# Exploring nanobody substitutions against 7,8-dihydroneopterin aldolase

The target is bacterial 7,8-dihydroneopterin aldolase: MRARRGADGGPGYRGAVTVTVELYGLEVAGAHGVEEEERRRPQPFLYDLWLEVPDAATSDRLEATVDYRDVVSCVQEVSAGRQFQLLEAMAAAVADALVDGFELEAARVRVRKPSVRLEASVEWTAATVERRRP

The starting nanobody, numbered sequentially along its chain: EVQLQASGGGFVQPGGSLRLSCAASGAPLHIPLLGWFRQAPGKEREFVSAILSKFVNEHYYADSVKGRFTISRDNSKNTVYLQMNSLRAEDTATYYCAWLEGIGDINEAEYWGQGTQVTVSS

This is the structural model for those sequences.
């Protein structure tokens, strides 16, 4: 597909550096779920984050990149501020908050629910949402 | 060290207004909500209002104060305010601020500050 190669090496294209900062397995307890019983007590959720940052992040300067501690705090605030029913809504809210709160080109967020109960053995279910800066 | 200092209480007539301040020195790791609670003599402490502290702009109110109280924050001063308008006798209480883990579990507030007395005299 030309569109995928066009970004990196098509005719007339000059290369651009895209930097993605990643954070995997951020555990945040939250009172979320479709069933009312699930929302009575916090349960663990895992967040995986892909944060597309401005090119200035290649300058090896702390102030030119995103601070993981602030990212963690932001995710914790989104989780603490609402009782979500759906993983999709959780992932979207976190992605929006990250794009709005940090100077990111995009944020991709996966929320994993390891405590899911299904008739079959399932390690976790998840939803992934990506938001781009307008 | 995490500490909270509530101030701004006083005596006011019914229908009057007061603004409370909660100055935070430090913040507990992983406890993102700062909230106001109140306790009248002989009653249990009850939730009044809460705000997320840094990144998300969300506000929460008990039904009894909606439309009359407004919570706000000044991140540059690490201070949260409670503007109390249209005060009633039943708002008389000691007001406390505390850190909360989440809006779904209001009873798990931590790091309580000293209270400030609000008295609404008829």
């Amino acid at each position: 597909m030309r569109a995928r190669r066009g970004a990196d090496g098509g005719p007339g294209y000059r290369g651009a550096v895209t930097v993605t900062v990643e954070l995997y397995g951020l555990e945040v307890a939250g009172a979320h779920g479709v069933e009312e019983e699930e929302r009575r007590r916090p349960q663990p959720f895992l967040y995986d984050l892909w944060l597309e940052v401005p090119d200035a992040a290649t300058s090896d300067r702390l102030e030119a990149t995103v601070d993981y501690r602030d990212v963690v705090s932001c995710v914790q605030e989104v989780s603490a501020g609402r009782q979500f029913q759906l993983l999709e809504a959780m992932a979207a809210a976190v992605a929006d908050a990250l794009v709005d709160g940090f100077e990111l080109e995009a944020a991709r967020v996966r929320v994993r629910k390891p405590s899911v109960r299904l008739e079959a053995s399932v390690e976790w279910t998840a939803a992934t949402v990506e938001r781009r800066r307008p | 060290e995490v500490q909270l200092q509530a101030s701004g209480g006083g005596f006011v007539q019914p229908g009057g207004s007061l603004r409370l301040s909660c100055a935070a020195s430090g913040a507990p790791l992983h406890i993102p909500l700062l909230g106001w609670f109140r306790q009248a003599p002989g009653k249990e402490r009850e939730f009044v209002s809460a705000i997320l502290s840094k990144f998300v702009n969300e506000h929460y109110y008990a039904d009894s104060v909606k439309g009359r109280f407004t919570i706000s924050r000044d991140n540059s001063k690490n201070t949260v305010y409670l503007q109390m308008n249209s005060l009633r006798a039943e708002d008389t209480a000691t007001y406390y601020c505390a850190w909360l883990e989440g809006i779904g579990d209001i009873n798990e507030a931590e790091y309580w500050g000293q209270g400030t007395q609000v008295t609404v005299s008829s």

All structures and binding effects here, however plausible, are computed rather than measured.

## F55Q and V56L

What happens when the binder's CDR2 loop takes F55Q and V56L?

Prediction: The variant is predicted to bind far more weakly than the parent sequence, meaning the best design so far. The original Phe55 rests against target Asp70, Ser73, Cys74, Glu77 and Phe102, while binder Val56 touches target Glu77 and Val78. The variant cannot be placed reliably, but losing the broad aromatic face is a plausible cause.

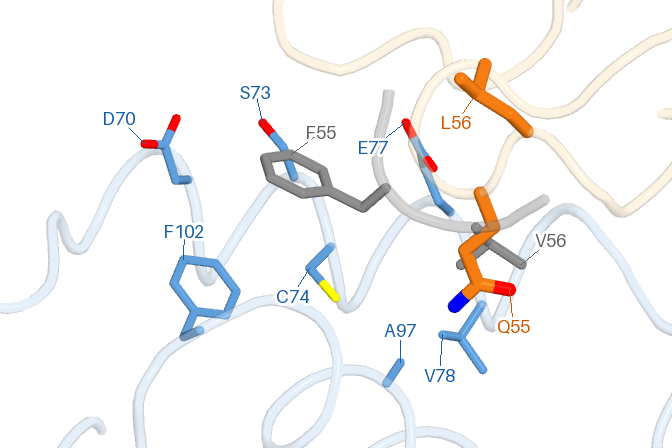
F55Q and V56L overlaid on the parent's pose near target Glu77 and Phe102, with old side chains gray, new ones orange and target residues blue. The close-ups each come from a single predicted structure, whose polar contacts are dashed; some don't hold up in repeat predictions, and the text doesn't count them.

## H30Q, F55V and I103Y

How do H30Q, F55V and I103Y, one in each binding loop, fare together?

Prediction: They are expected to reduce affinity sharply. In the parent, His30 hydrogen-bonds to target Gln76, and Ile103 bonds backbone to backbone with target Ala80 while touching Gly81. No dependable pose emerges. Valine may be too short to replace the ring, though any of the substitutions could contribute.

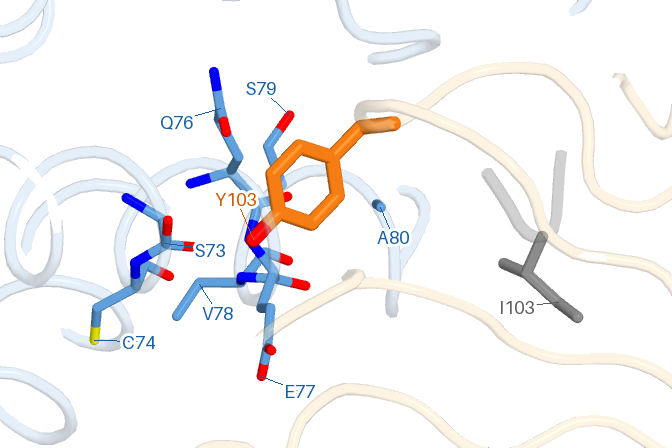
I103Y overlaid on the parent's pose, with target Gln76, Glu77 and Ala80.

## F55L and V56H

What about leucine at position 55, with F55L and V56H?

Prediction: This is a poorer predicted binder. Both original residues hydrogen-bond to target Glu77 through their backbones, and the new contacts are uncertain. Leucine is still hydrophobic, so oiliness alone may not suffice, although the polar histidine could also be responsible.

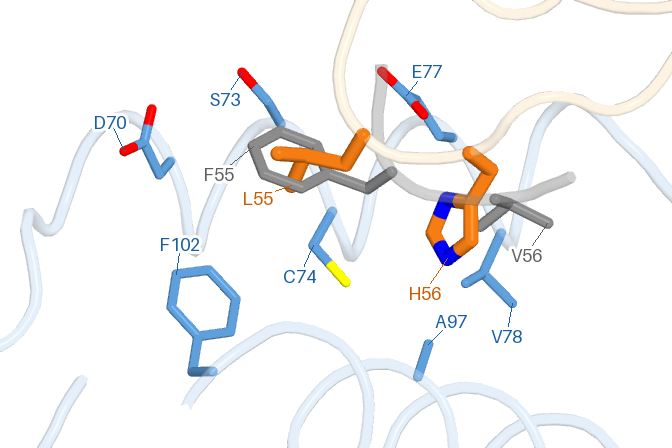
F55L and V56H with target Cys74, Glu77, Val78 and Phe102.

## L52N and F55I

How does the binder respond to L52N and F55I?

Prediction: The pair is predicted to destabilize the complex greatly. Binder Leu52, like Phe55, originally leans on target Glu77. Polar asparagine and branched isoleucine may cover this helix less well, but the variant's placement is too uncertain to tell.

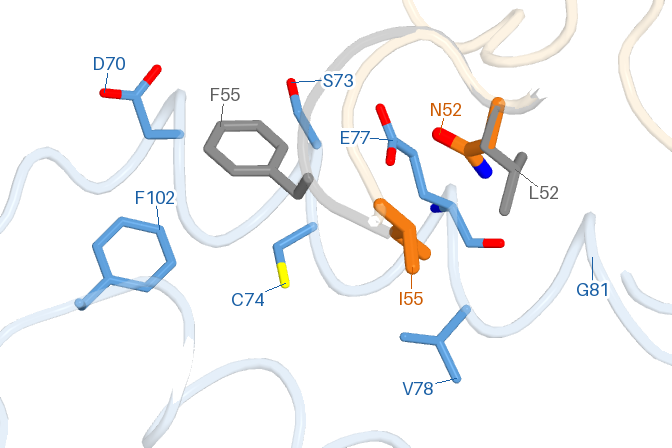
L52N and F55I overlaid on the parent's pose near target Glu77, Gly81 and Phe102.

## L29R, F55W and E58D

What follows from L29R, F55W and E58D?

Prediction: The variant is predicted to bind more tightly and becomes the parent sequence. Binder Trp55 keeps phenylalanine's partners, including the backbone bond to target Glu77. Binder His30 shifts its hydrogen bond from target Gln76 to Glu77 and now also touches Ser73. Positions 29 and 58 make no consistent contact before or after, so the larger ring is the likeliest contributor, though it is not tested alone.

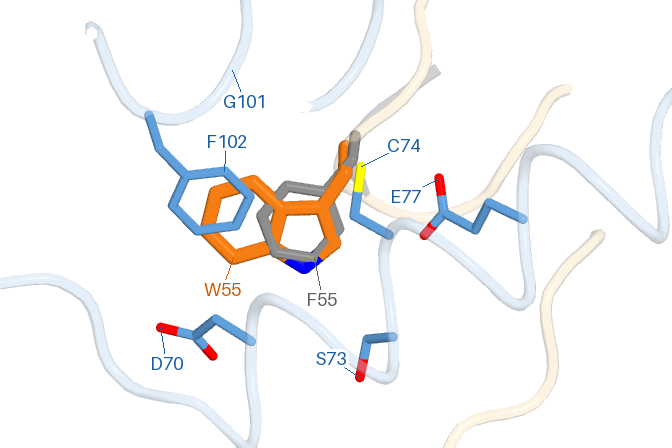
F55W with target Asp70, Ser73, Cys74, Glu77 and Phe102.

## L33I and S53D

What do L33I and S53D do to this parent sequence?

Prediction: They are expected to reduce affinity. Binder position 33 touches target Ala80 either way. Ser53, however, gives up its hydrogen bond to target Glu77, and the aspartate puts a negative charge beside that glutamate, suggesting repulsion. Binder His30 also loses its bond to Glu77 and Leu52 its contact there, although Trp55 reaches target Gly101.

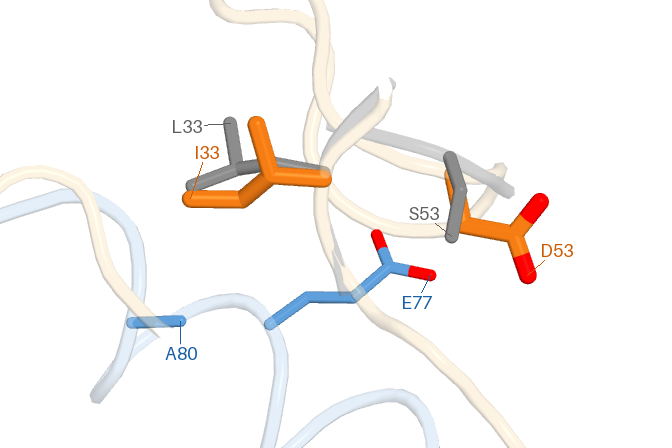
L33I and S53D with target Glu77 and Ala80.

## L52K, S53V and V56L

How does CDR2 handle L52K, S53V and V56L?

Prediction: The result is a far poorer predicted binder. All three original residues contact target Glu77, and the variant has no trustworthy pose. Lysine might seem suited to a glutamate, but valine lacks serine's hydrogen-bonding hydroxyl, and the added bulk may crowd the loop.

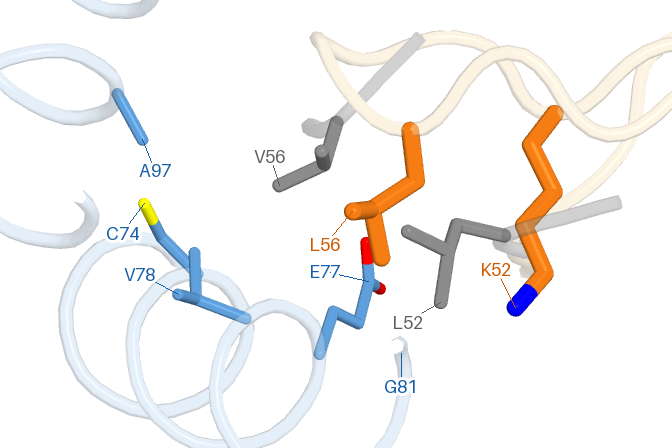
L52K and V56L with target Glu77, Val78 and Gly81.

## L52I and G102S

What is the effect of L52I with G102S?

Prediction: The variant is expected to be a much weaker binder. In the parent, Leu52 lies against target Glu77 and Gly81, while binder Gly102 only grazes target Ala80. With no reliable pose for the variant, the contacts do not explain so large a loss.

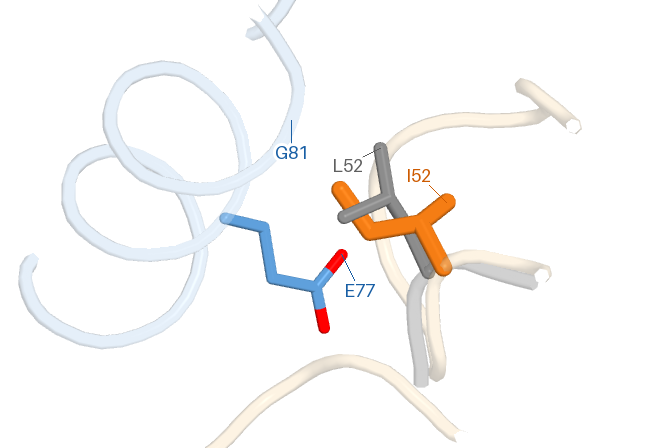
L52I with target Glu77 and Gly81.

## P32R and K54N

What if P32R adds a positive charge while K54N removes one?

Prediction: This variant is predicted to bind far more weakly. Binder Pro32 originally sits against target Glu77 and Ala80, and binder Lys54 bonds to Glu77 through its backbone. The new contacts are unresolved. Asparagine could in principle keep a backbone bond, so losing the compact, rigid proline may matter more.

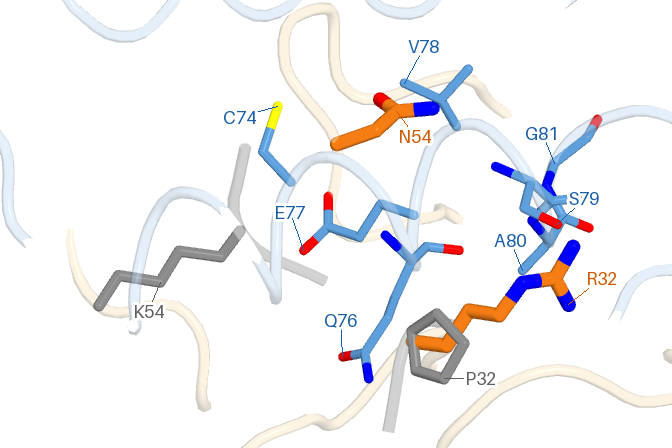
P32R and K54N overlaid on the parent's pose near target Glu77 and Ala80.

## L52D, I103L and G104A

Where do L52D, I103L and G104A lead?

Prediction: They are predicted to destabilize the complex severely. In the parent, Leu52 touches target Glu77, Ile103 bonds to target Ala80, and Gly104 skims target Gln83. Aspartate could repel Glu77, but without a credible pose, disruption of CDR3 remains possible too.

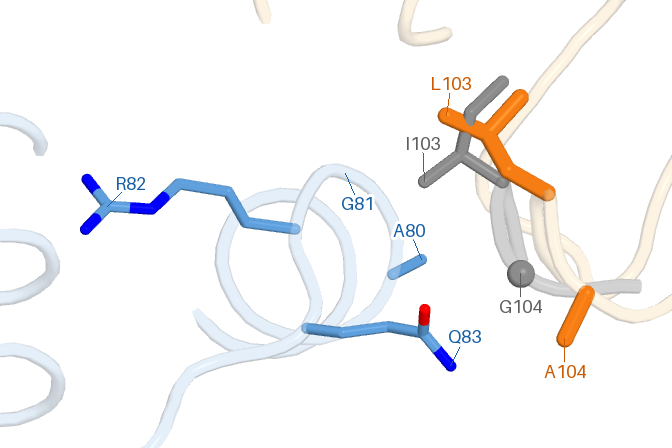
I103L and G104A overlaid on the parent's pose near target Ala80, Gly81 and Gln83.

## L52V, E101L and G102A

How do L52V, E101L and G102A compare with the parent sequence?

Prediction: They give a poorer predicted binder. Val52 keeps leucine's contact with target Glu77 but loses Gly81. Binder Leu101 meets target Pro42, whereas the glutamate only brushed Ala80. Binder Ala102, like glycine, hardly reaches target Ala80, and binder Pro32 gains target Gln76. Added contacts evidently do not guarantee an improvement.

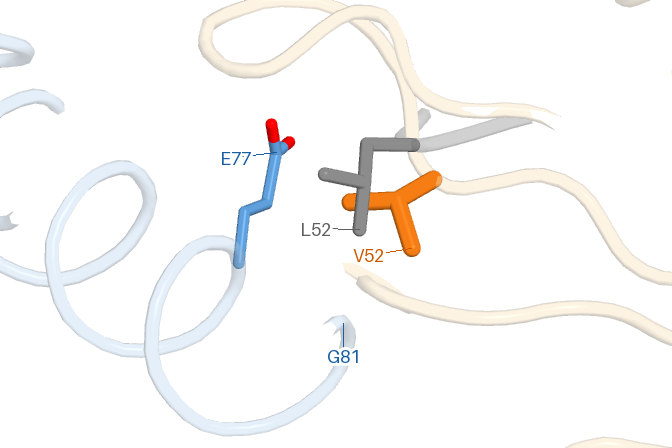
L52V with target Glu77 and Gly81.

## S53Y and G104N

What comes of enlarging two small residues with S53Y and G104N?

Prediction: The variant is expected to be a weaker binder. Tyr53 loses serine's hydrogen bond to target Glu77, and binder His30 lets go of target Ser73 and Glu77, although Trp55 gains target Gly101. Binder Asn104 only grazes target Ala31, Arg39 and Gln83. The losses around Glu77 probably outweigh these additions.

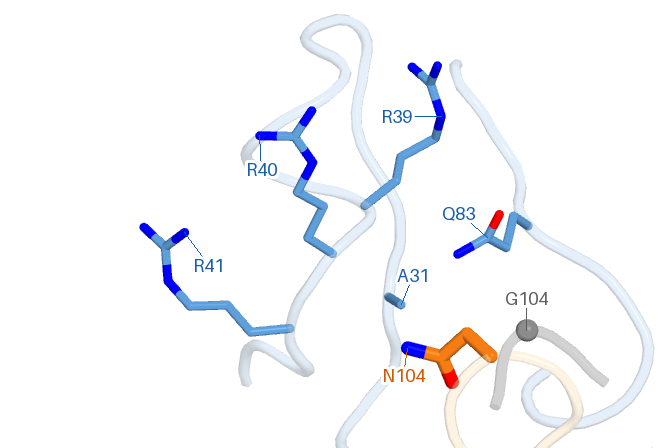
G104N with target Ala31, Arg39 and Gln83.

## G102M and E110D

How do G102M and E110D in CDR3 affect binding?

Prediction: They are expected to enhance affinity, and both enter the parent sequence. Where glycine scarcely reached target Ala80, binder Met102 settles against both Ala80 and Pro42. Binder Pro32 also gains target Gln76. Position 110 has no lasting contact in either form, so methionine's flexible, nonpolar chain is the more likely cause.

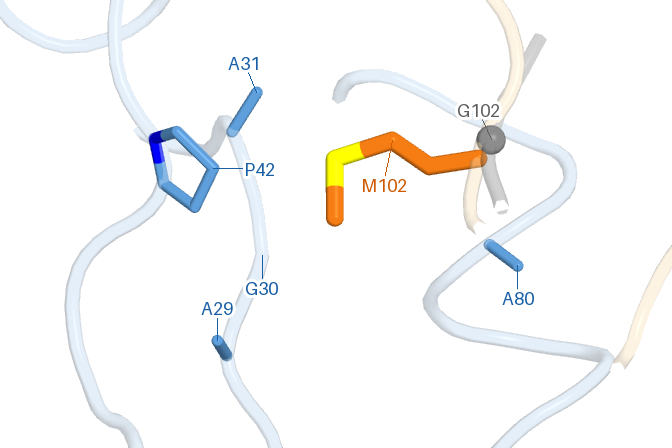
G102M with target Ala29, Pro42 and Ala80.

## L52Q and I103T

What happens when L52Q and I103T introduce polar side chains?

Prediction: The variant is predicted to bind much more weakly. Binder Leu52 and Ile103 both cover target Gly81 in the parent. Polar groups are costly to bury without partners, which may explain the result, though the variant's position is uncertain.

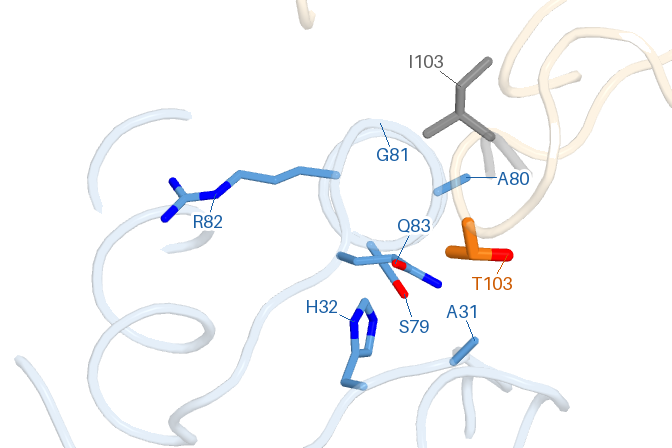
I103T with target Ala80, Gly81 and Gln83.

## L52A and G104L

What if L52A shrinks one residue while G104L enlarges another?

Prediction: The pair is predicted to stabilize the complex and is kept. Binder Leu104 lies against target Ala31, Arg40, Arg41 and Pro42, where glycine merely skimmed Gln83. Ala52 retains target Glu77 but loses Gly81, which binder Leu33 now touches, and Met102 loses target Ala80. Leucine plausibly suits the proline ring and the arginines' hydrocarbon stems, although alanine's share is not isolated.

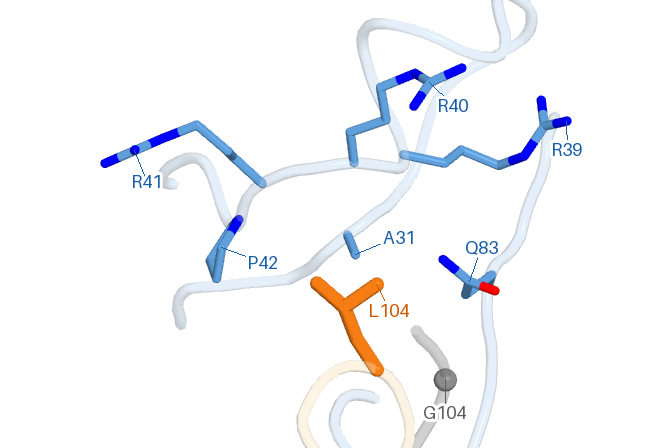
G104L with target Ala31, Arg40, Arg41 and Pro42.

## The design and its target

The best design overall carries L29R, L52A, F55W, E58D, G102M, G104L and E110D: EVQLQASGGGFVQPGGSLRLSCAASGAPRHIPLLGWFRQAPGKEREFVSAIASKWVNDHYYADSVKGRFTISRDNSKNTVYLQMNSLRAEDTATYYCAWLEMILDINEADYWGQGTQVTVSS

It is predicted to bind far more tightly than the starting nanobody, and its interface is modelled with moderate confidence.

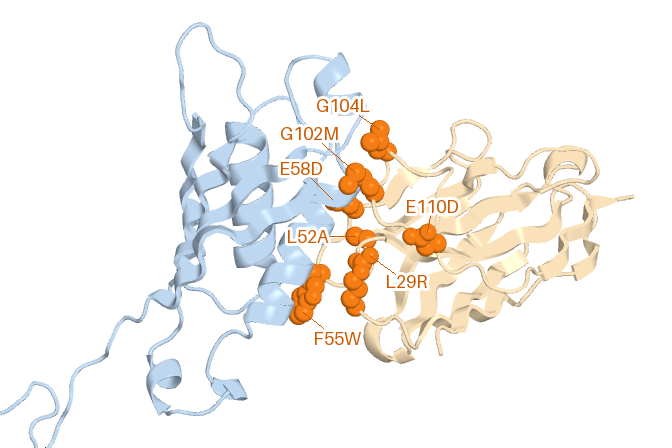
The whole final complex, with the target pale blue, the binder pale orange and side chains that differ from the start as orange spheres.

The predictions favor a binder that surrounds target Glu77, with hydrogen bonds from binder His30 and the backbone of residues 54 to 56. Binder position 55 appears to need a large aromatic ring, with compact Pro32 and Val56 also against the helix. Alanine serves at position 52, while every other replacement tried there belongs to a poorer predicted binder.

Further along, binder Ile103 and Tyr60 hydrogen-bond to the target backbone at Ala80 and Gly81, respectively, and binder Asp58 forms a salt bridge with target Arg82 in the final model. At binder positions 102 and 104, the predictions favor nonpolar side chains long enough to reach the patch around target Pro42.

They disfavor nonaromatic residues at binder position 55, acidic or bulky ones at 53, and replacement of Pro32, Val56 or Ile103. Because the substitutions always come in groups, each of these preferences remains an inference.